# Designing a nanobody against a DprA winged helix domain

A helical surface that mixes hydrophobic and charged side chains poses a chemical problem: a binder has to cover the greasy parts without stripping water from charges it cannot pair with. Here that surface belonged to a DprA winged helix domain-containing protein from an Acidobacteriota bacterium, and the binder was a nanobody (VHH). All structures and binding outcomes were predictions, with no experiment behind them.

Target sequence: MPPEADVMRRPQANFDALLQRIRTDYVETPGLRLTLAQAQRLWDLDRNACLVVLAALVDDHFLRREPDGRYVRAESSAASGSVA

Starting nanobody: QVQLVESGGGLVQPGGSLRLSCAASGFTLTSYSMYWVRQAPGKGPEWLSHMSKSGGDIKYTDSVKGRFTISRDNAKNTLYLQMNSLKPDDTAVYYCVAFGSRYSFRSYWGQGTQVTVSS

Co-folded model of the target and the binder:
Amino acid sequence: MPPEADVMRRPQANFDALLQRIRTDYVETPGLRLTLAQAQRLWDLDRNACLVVLAALVDDHFLRREPDGRYVRAESSAASGSVA
Amino acid sequence: QVQLVESGGGLVQPGGSLRLSCAASGFTLTSYSMYWVRQAPGKGPEWLSHMSKSGGDIKYTDSVKGRFTISRDNAKNTLYLQMNSLKPDDTAVYYCVAFGSRYSFRSYWGQGTQVTVSS
Repeated sequence: MPPEADVMRRPQANFDALLQRIRTDYVETPGLRLTLAQAQRLWDLDRNACLVVLAALVDDHFLRREPDGRYVRAESSAASGSVA
Repeated sequence: QVQLVESGGGLVQPGGSLRLSCAASGFTLTSYSMYWVRQAPGKGPEWLSHMSKSGGDIKYTDSVKGRFTISRDNAKNTLYLQMNSLKPDDTAVYYCVAFGSRYSFRSYWGQGTQVTVSS
């Protein structure tokens, strides 16, 4: 029997809610800079899940990773006044 | 209308192999970061593999590295996961996932395909 379509066990809704939480945190806290450990604690994620979501957001240019390993919002750190 | 459809799951003995397919329609795979994710009963999702939009940056979680291979066929707009040396712990529903903020900061998931590894 094929899997039931849209059974409540699909993780998509949980992942989309997580993405909205992350977006909100970075948008509402300008200049937010998080280490991996800080991000794990803030969003209650294990290490692998946290690395995946942060890497995805960096690949999509929402975040960037600073040389010291912190993750910052790419657009807010490139705000018109600070990018010359 | 973005749609991802997984196939190729099934029952396999330990040590066996399966190849999963994820056919995309409504968008071009090369415009998104692509992932394979699995979810075993009672567990949270485990992100297995990632392929960047260009296809040149490929990553695996440690539990599948060396056994699983992500690839894609751009002409068929299809993503693949070759799974070798399967173990009972690989039993899960496997999802193909596309992510890109270009479309309202959302992810797109297929319906999932069941893989069961049991003797």

Residues are numbered sequentially along each chain, without an antibody numbering scheme. Every change was made to the nanobody, and each design was built from and compared with the baseline, the best design so far.

## 1. Tyrosine 35 to aspartate, phenylalanine 99 to asparagine, phenylalanine 105 to tryptophan

Tyr35 in CDR1 had rested on target Val52. In CDR3, Phe99 had covered target Leu19, Ala56, Leu57 and Asp60, and Phe105 had met target Leu19, Arg23, Leu57 and Phe62. The design was predicted to perform worse than the baseline. It could not be placed reliably, perhaps because two packing rings had become small polar groups.

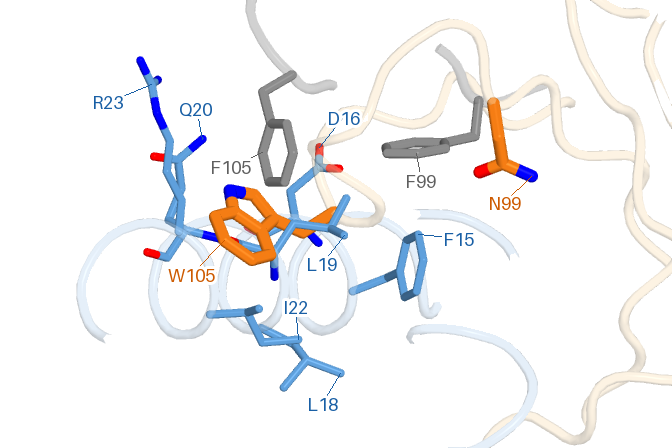
Phenylalanine 105 to tryptophan and phenylalanine 99 to asparagine, overlaid on the earlier pose, with old side chains gray, new ones orange, and target residues including Phe15, Leu19 and Arg23 blue. The close-ups each come from a single predicted structure, whose polar contacts are dashed; the text goes by what most predictions agree on, which may be fewer bonds.

## 2. Serine 52 to asparagine

Ser52 in CDR2 had only grazed target Asp59. The predicted binding outlook was strongly positive, and this design became the baseline. Asn52 also just brushed Asp59, so its own contacts did not explain the gain. Elsewhere, framework Trp47 gained a backbone hydrogen bond to target Asn48 and contact with Ala49.

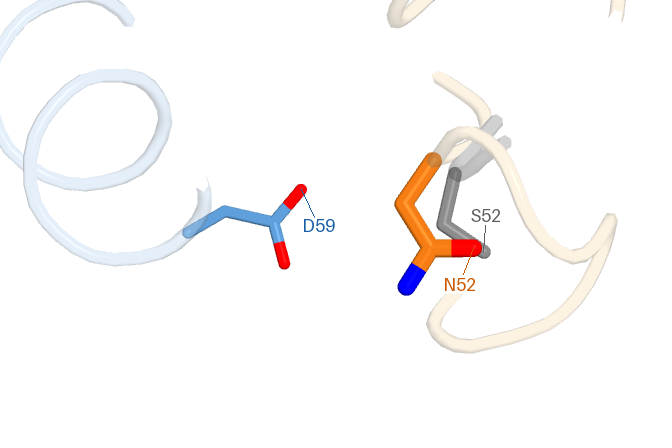
Serine 52 to asparagine, beside target Asp59.

## 3. Asparagine 52 to serine, lysine 53 to arginine, arginine 106 to lysine

Lys53 in CDR2 had formed a salt bridge with target Asp60, while Asn52 had skimmed target Asp59, and Arg106 in CDR3 target Asp16 and Leu19. Computed binding was sharply down. Arg53 kept the bridge and added hydrogen bonds to target Asp59 and His61. Undoing the previous change plausibly outweighed these additions.

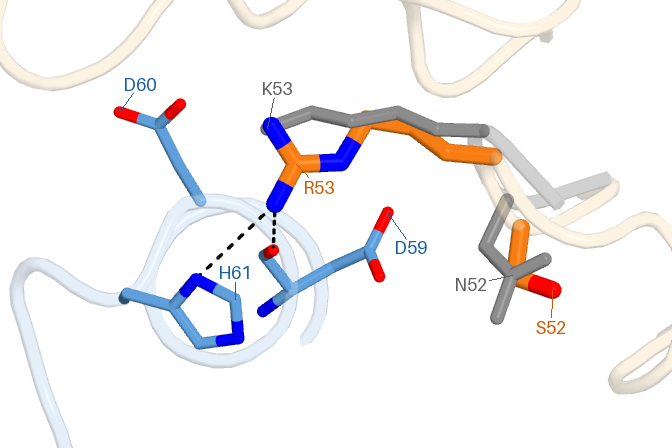
Lysine 53 to arginine and asparagine 52 to serine, with target Asp59, Asp60 and His61.

## 4. Histidine 50 to tyrosine, serine 54 to aspartate, arginine 106 to lysine

His50 and Ser54 in CDR2 had made no lasting contact, and Arg106 had lightly touched target Asp16 and Leu19. Under these changes, modelled binding was better, and all three were carried forward. Tyr50 lay across target Val52, Ala55 and Ala56, and binder Asn52 now hydrogen-bonded to target Asp59. Asp54 and Lys106 added no contacts. Covering that hydrophobic patch may have helped, although no change was tested alone.

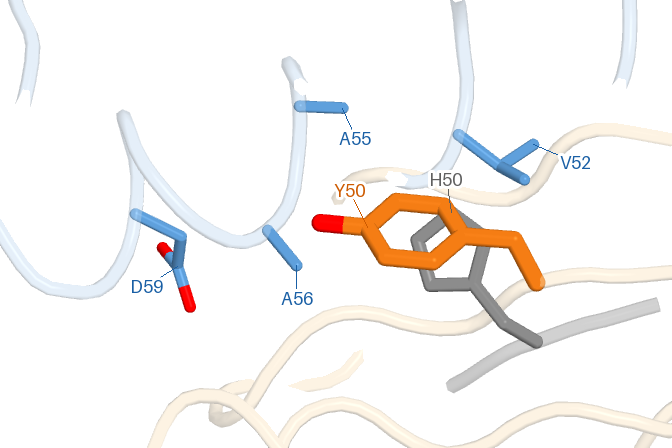
Histidine 50 to tyrosine, with target Val52, Ala55 and Ala56.

## 5. Phenylalanine 105 to serine

Phe105 had nestled among target Leu19, Arg23, Leu57 and Phe62, with its backbone bonded to Gln20. Predicted affinity fell steeply relative to the baseline. Ser105 hydrogen-bonded to target Gln20 and Arg23 but no longer reached Leu57 or Phe62. Polar bonds, which compete with water, apparently could not replace the ring's packing.

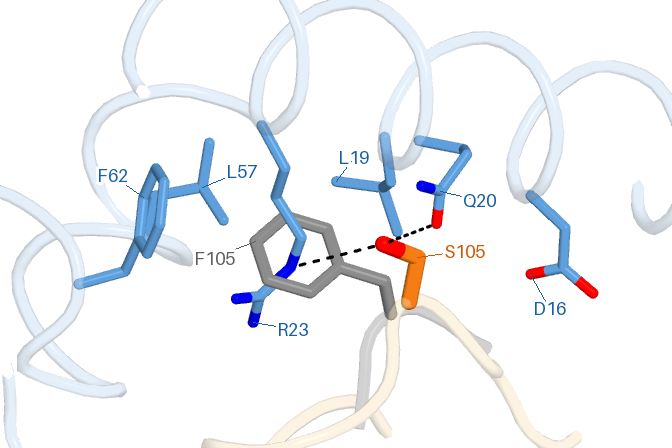
Phenylalanine 105 to serine, with target Leu19, Gln20, Arg23, Leu57 and Phe62.

## 6. Serine 107 to alanine

Ser107 in CDR3 had touched target Phe15 and hydrogen-bonded to Asp16 through its hydroxyl, and to Gln12 and Asp16 through its backbone. The design was predicted to perform far worse than the baseline. Ala107 kept only the Phe15 contact. The backbone bonds went too, suggesting that the hydroxyl had held this stretch of loop against the helix.

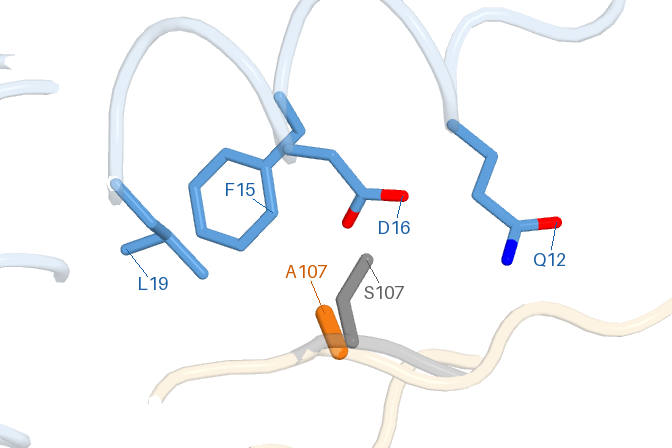
Serine 107 to alanine, with target Gln12, Phe15 and Asp16.

## 7. Tyrosine 50 to arginine, arginine 102 to serine, serine 107 to arginine

Tyr50 had covered target Val52, Ala55 and Ala56. In CDR3, the Arg102 backbone had bonded to target Asp60, and Ser107 had engaged target Gln12, Phe15 and Asp16. The computed outlook was strongly negative. No dependable binding arrangement emerged, possibly because long, charged arginines did not fit at two closely packed positions.

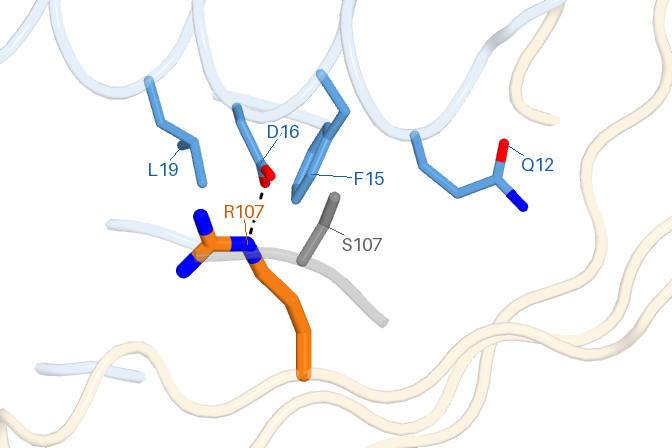
Serine 107 to arginine, with target Gln12, Phe15 and Asp16.

## 8. Serine 101 to methionine

Ser101 in CDR3 had made only glancing contact with target Asp60. Predicted binding was down. Met101 reached target Leu57, Asp60 and Phe62 and made a backbone bond to Asp60, while binder Arg102 lost its own. Replacing serine may have disturbed the loop more than the added packing could repay.

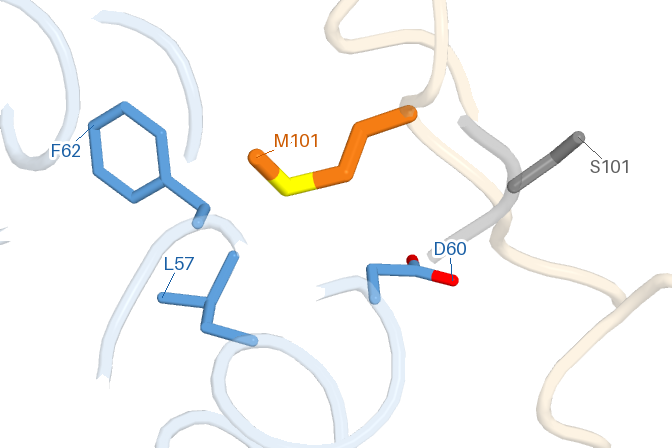
Serine 101 to methionine, with target Leu57, Asp60 and Phe62.

## 9. Serine 101 to leucine

The same serine, at the edge of target Asp60, gave way to a branched side chain. Under this change, modelled binding was worse. Leu101 leaned on target Asp60 and Phe62, and the backbone bond again shifted from binder position 102 to 101, consistent with a loop sensitive to this residue.

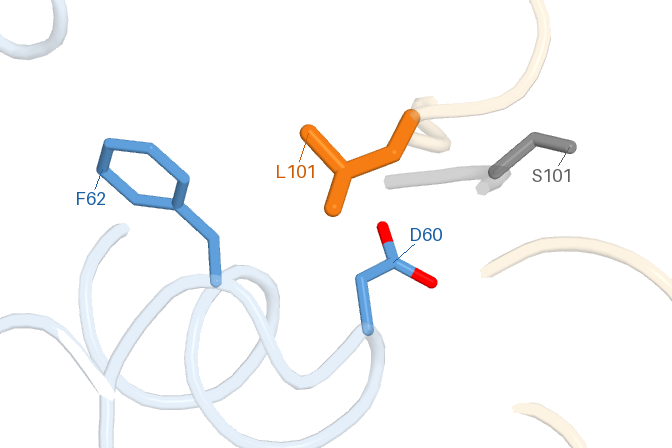
Serine 101 to leucine, with target Asp60 and Phe62.

## 10. Glycine 100 to tyrosine, phenylalanine 105 to histidine, tyrosine 108 to asparagine

Within CDR3, Gly100 had grazed target Asp60, Tyr108 had grazed target Gln12, and Phe105 had sat against target Leu19, Arg23, Leu57 and Phe62. Expected affinity fell far below the baseline. His105 engaged only Arg23, Tyr100 found no stable partner, and Asn108 stayed marginal. Lost hydrophobic packing at 105 probably contributed, though the other changes could have too.

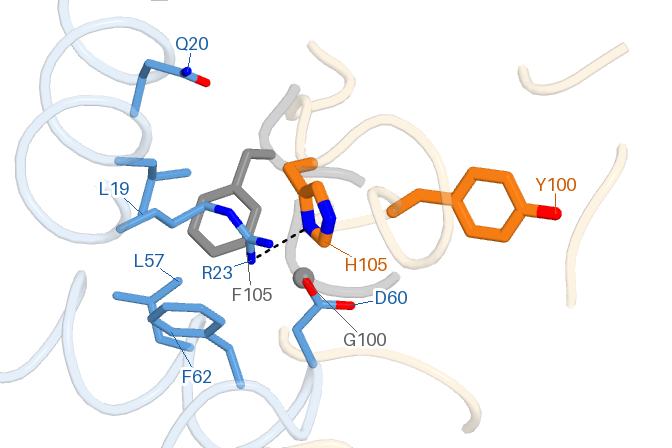
Phenylalanine 105 to histidine and glycine 100 to tyrosine, with target Leu19, Arg23, Leu57, Asp60 and Phe62.

## 11. Tyrosine 35 to asparagine

Tyr35 had pressed against target Val52 and hydrogen-bonded to its backbone. The design was predicted to perform better than the baseline and replaced it. Asn35 scarcely reached Val52, and no new contacts appeared to explain the gain. The smaller residue might have eased crowding.

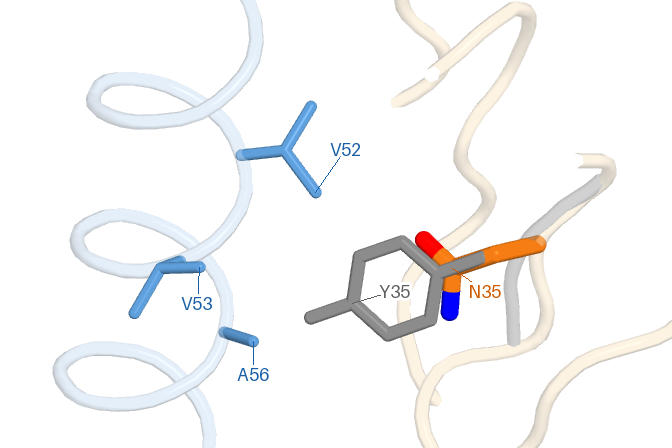
Tyrosine 35 to asparagine, with target Val52, Val53 and Ala56.

## 12. Tyrosine 50 to histidine, asparagine 52 to serine, lysine 53 to arginine

Tyr50 had covered target Val52, Ala55 and Ala56, Asn52 had hydrogen-bonded to target Asp59, and Lys53 had paired with target Asp60. The predicted outlook was negative. His50 touched the same patch, Ser52 lost the hydrogen bond, and Arg53 moved its salt bridge to Asp59. Serine may have been too short, but the three effects could not be separated.

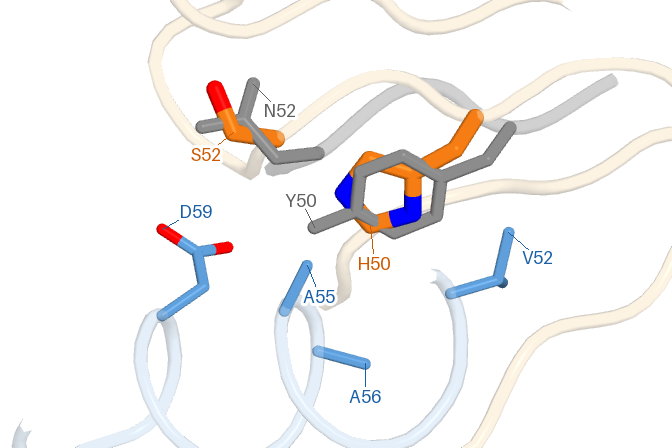
Tyrosine 50 to histidine and asparagine 52 to serine, with target Val52, Ala55, Ala56 and Asp59.

## 13. Tyrosine 50 to phenylalanine, asparagine 52 to glutamine, serine 101 to threonine

Tyr50 had lain on the target's Val52 patch, Asn52 had bonded to target Asp59, and Ser101 had brushed target Asp60. Computed binding was down. Phe50 and Gln52 preserved their predecessors' contacts, while Thr101 bonded to Asp60 and binder Arg102 let go of it. This resembled designs 8 and 9, making position 101 a plausible but unproven cause.

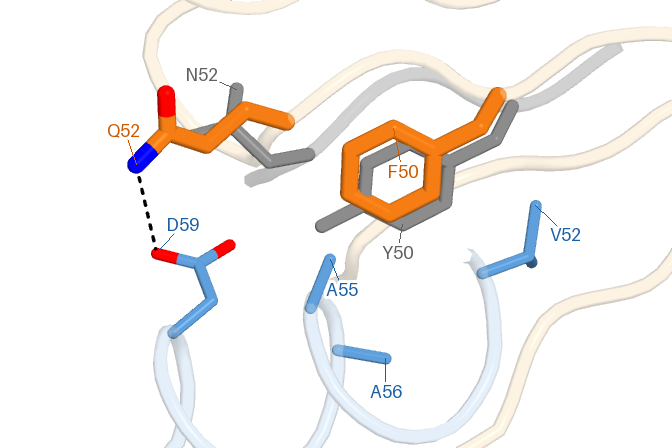
Tyrosine 50 to phenylalanine and asparagine 52 to glutamine, with target Val52, Ala55, Ala56 and Asp59.

## 14. Serine 101 to proline

Ser101 had been only just within reach of target Asp60. With proline there, predicted binding was worse. Pro101 remained peripheral and binder Arg102 kept its backbone bond, so losing that bond could not account for every result at this position. A loop conformation that prefers serine would fit them all, although the contacts did not establish it.

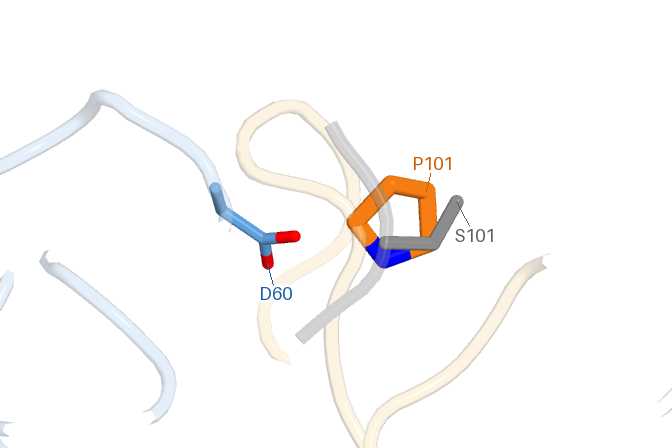
Serine 101 to proline, beside target Asp60.

## 15. Phenylalanine 105 to tryptophan

Phe105 had occupied the space between target Leu19, Arg23, Leu57 and Phe62. Predicted affinity stayed about level, and the baseline was retained. Trp105 reproduced those contacts and the backbone bond to target Gln20, so either large hydrophobic ring seemed to serve. This suggested that tryptophan had not been the main liability in design 1.

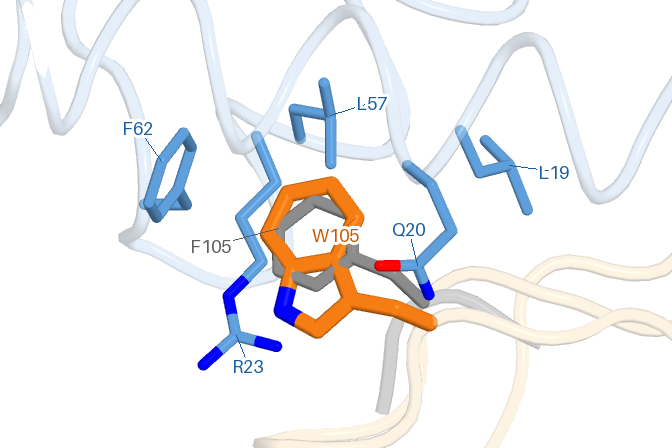
Phenylalanine 105 to tryptophan, with target Leu19, Arg23, Leu57 and Phe62.

## 16. Phenylalanine 99 to glycine

Phe99 had spanned target Phe15, Leu19, Val53 and Ala56. The design was predicted to perform far worse than the baseline. No reliable complex was obtained, probably because glycine left a gap in the hydrophobic centre of the interface and loosened the loop.

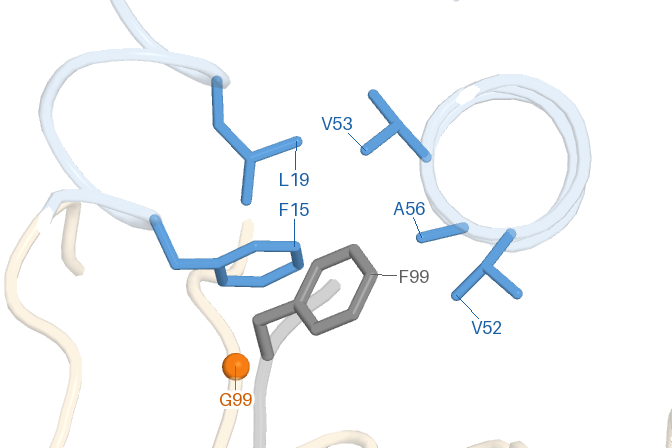
Phenylalanine 99 to glycine, with target Phe15, Leu19, Val53 and Ala56.

## What the target wanted from a binder

Design 11 was the best overall, with a confidently modelled interface and predicted binding far better than the start. It carried tyrosine 35 to asparagine, histidine 50 to tyrosine, serine 52 to asparagine, serine 54 to aspartate and arginine 106 to lysine.

Final nanobody: QVQLVESGGGLVQPGGSLRLSCAASGFTLTSYSMNWVRQAPGKGPEWLSYMNKDGGDIKYTDSVKGRFTISRDNAKNTLYLQMNSLKPDDTAVYYCVAFGSRYSFKSYWGQGTQVTVSS

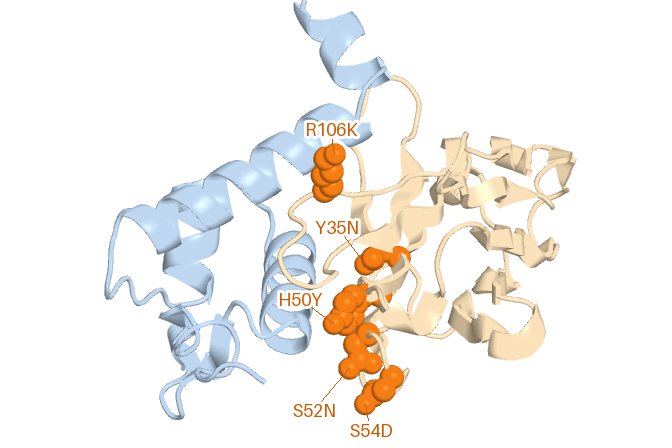
The final complex, with the target pale blue, the nanobody pale orange and the side chains that differ from the start as orange spheres.

The predictions favored hydrophobic aromatic rings in CDR3: phenylalanine at 99 over target Phe15 and Leu19, and phenylalanine or tryptophan at 105 against target Leu57 and Phe62. Framework Trp47 and Trp109 also met target Phe15 but were never varied. Tyr50 extended the cover over target Val52, Ala55 and Ala56, though its benefit was not isolated.

Around this core, the predictions favored polar partners for the target's acids: Ser107 for Asp16, Asn52 for Asp59 and Lys53 for Asp60. They also preferred asparagine over tyrosine at binder position 35, and serine over every replacement tried at 101. They argued against removing the ring at 99 or 105, deleting the hydroxyl at 107, or assuming that extra contacts alone make a better design.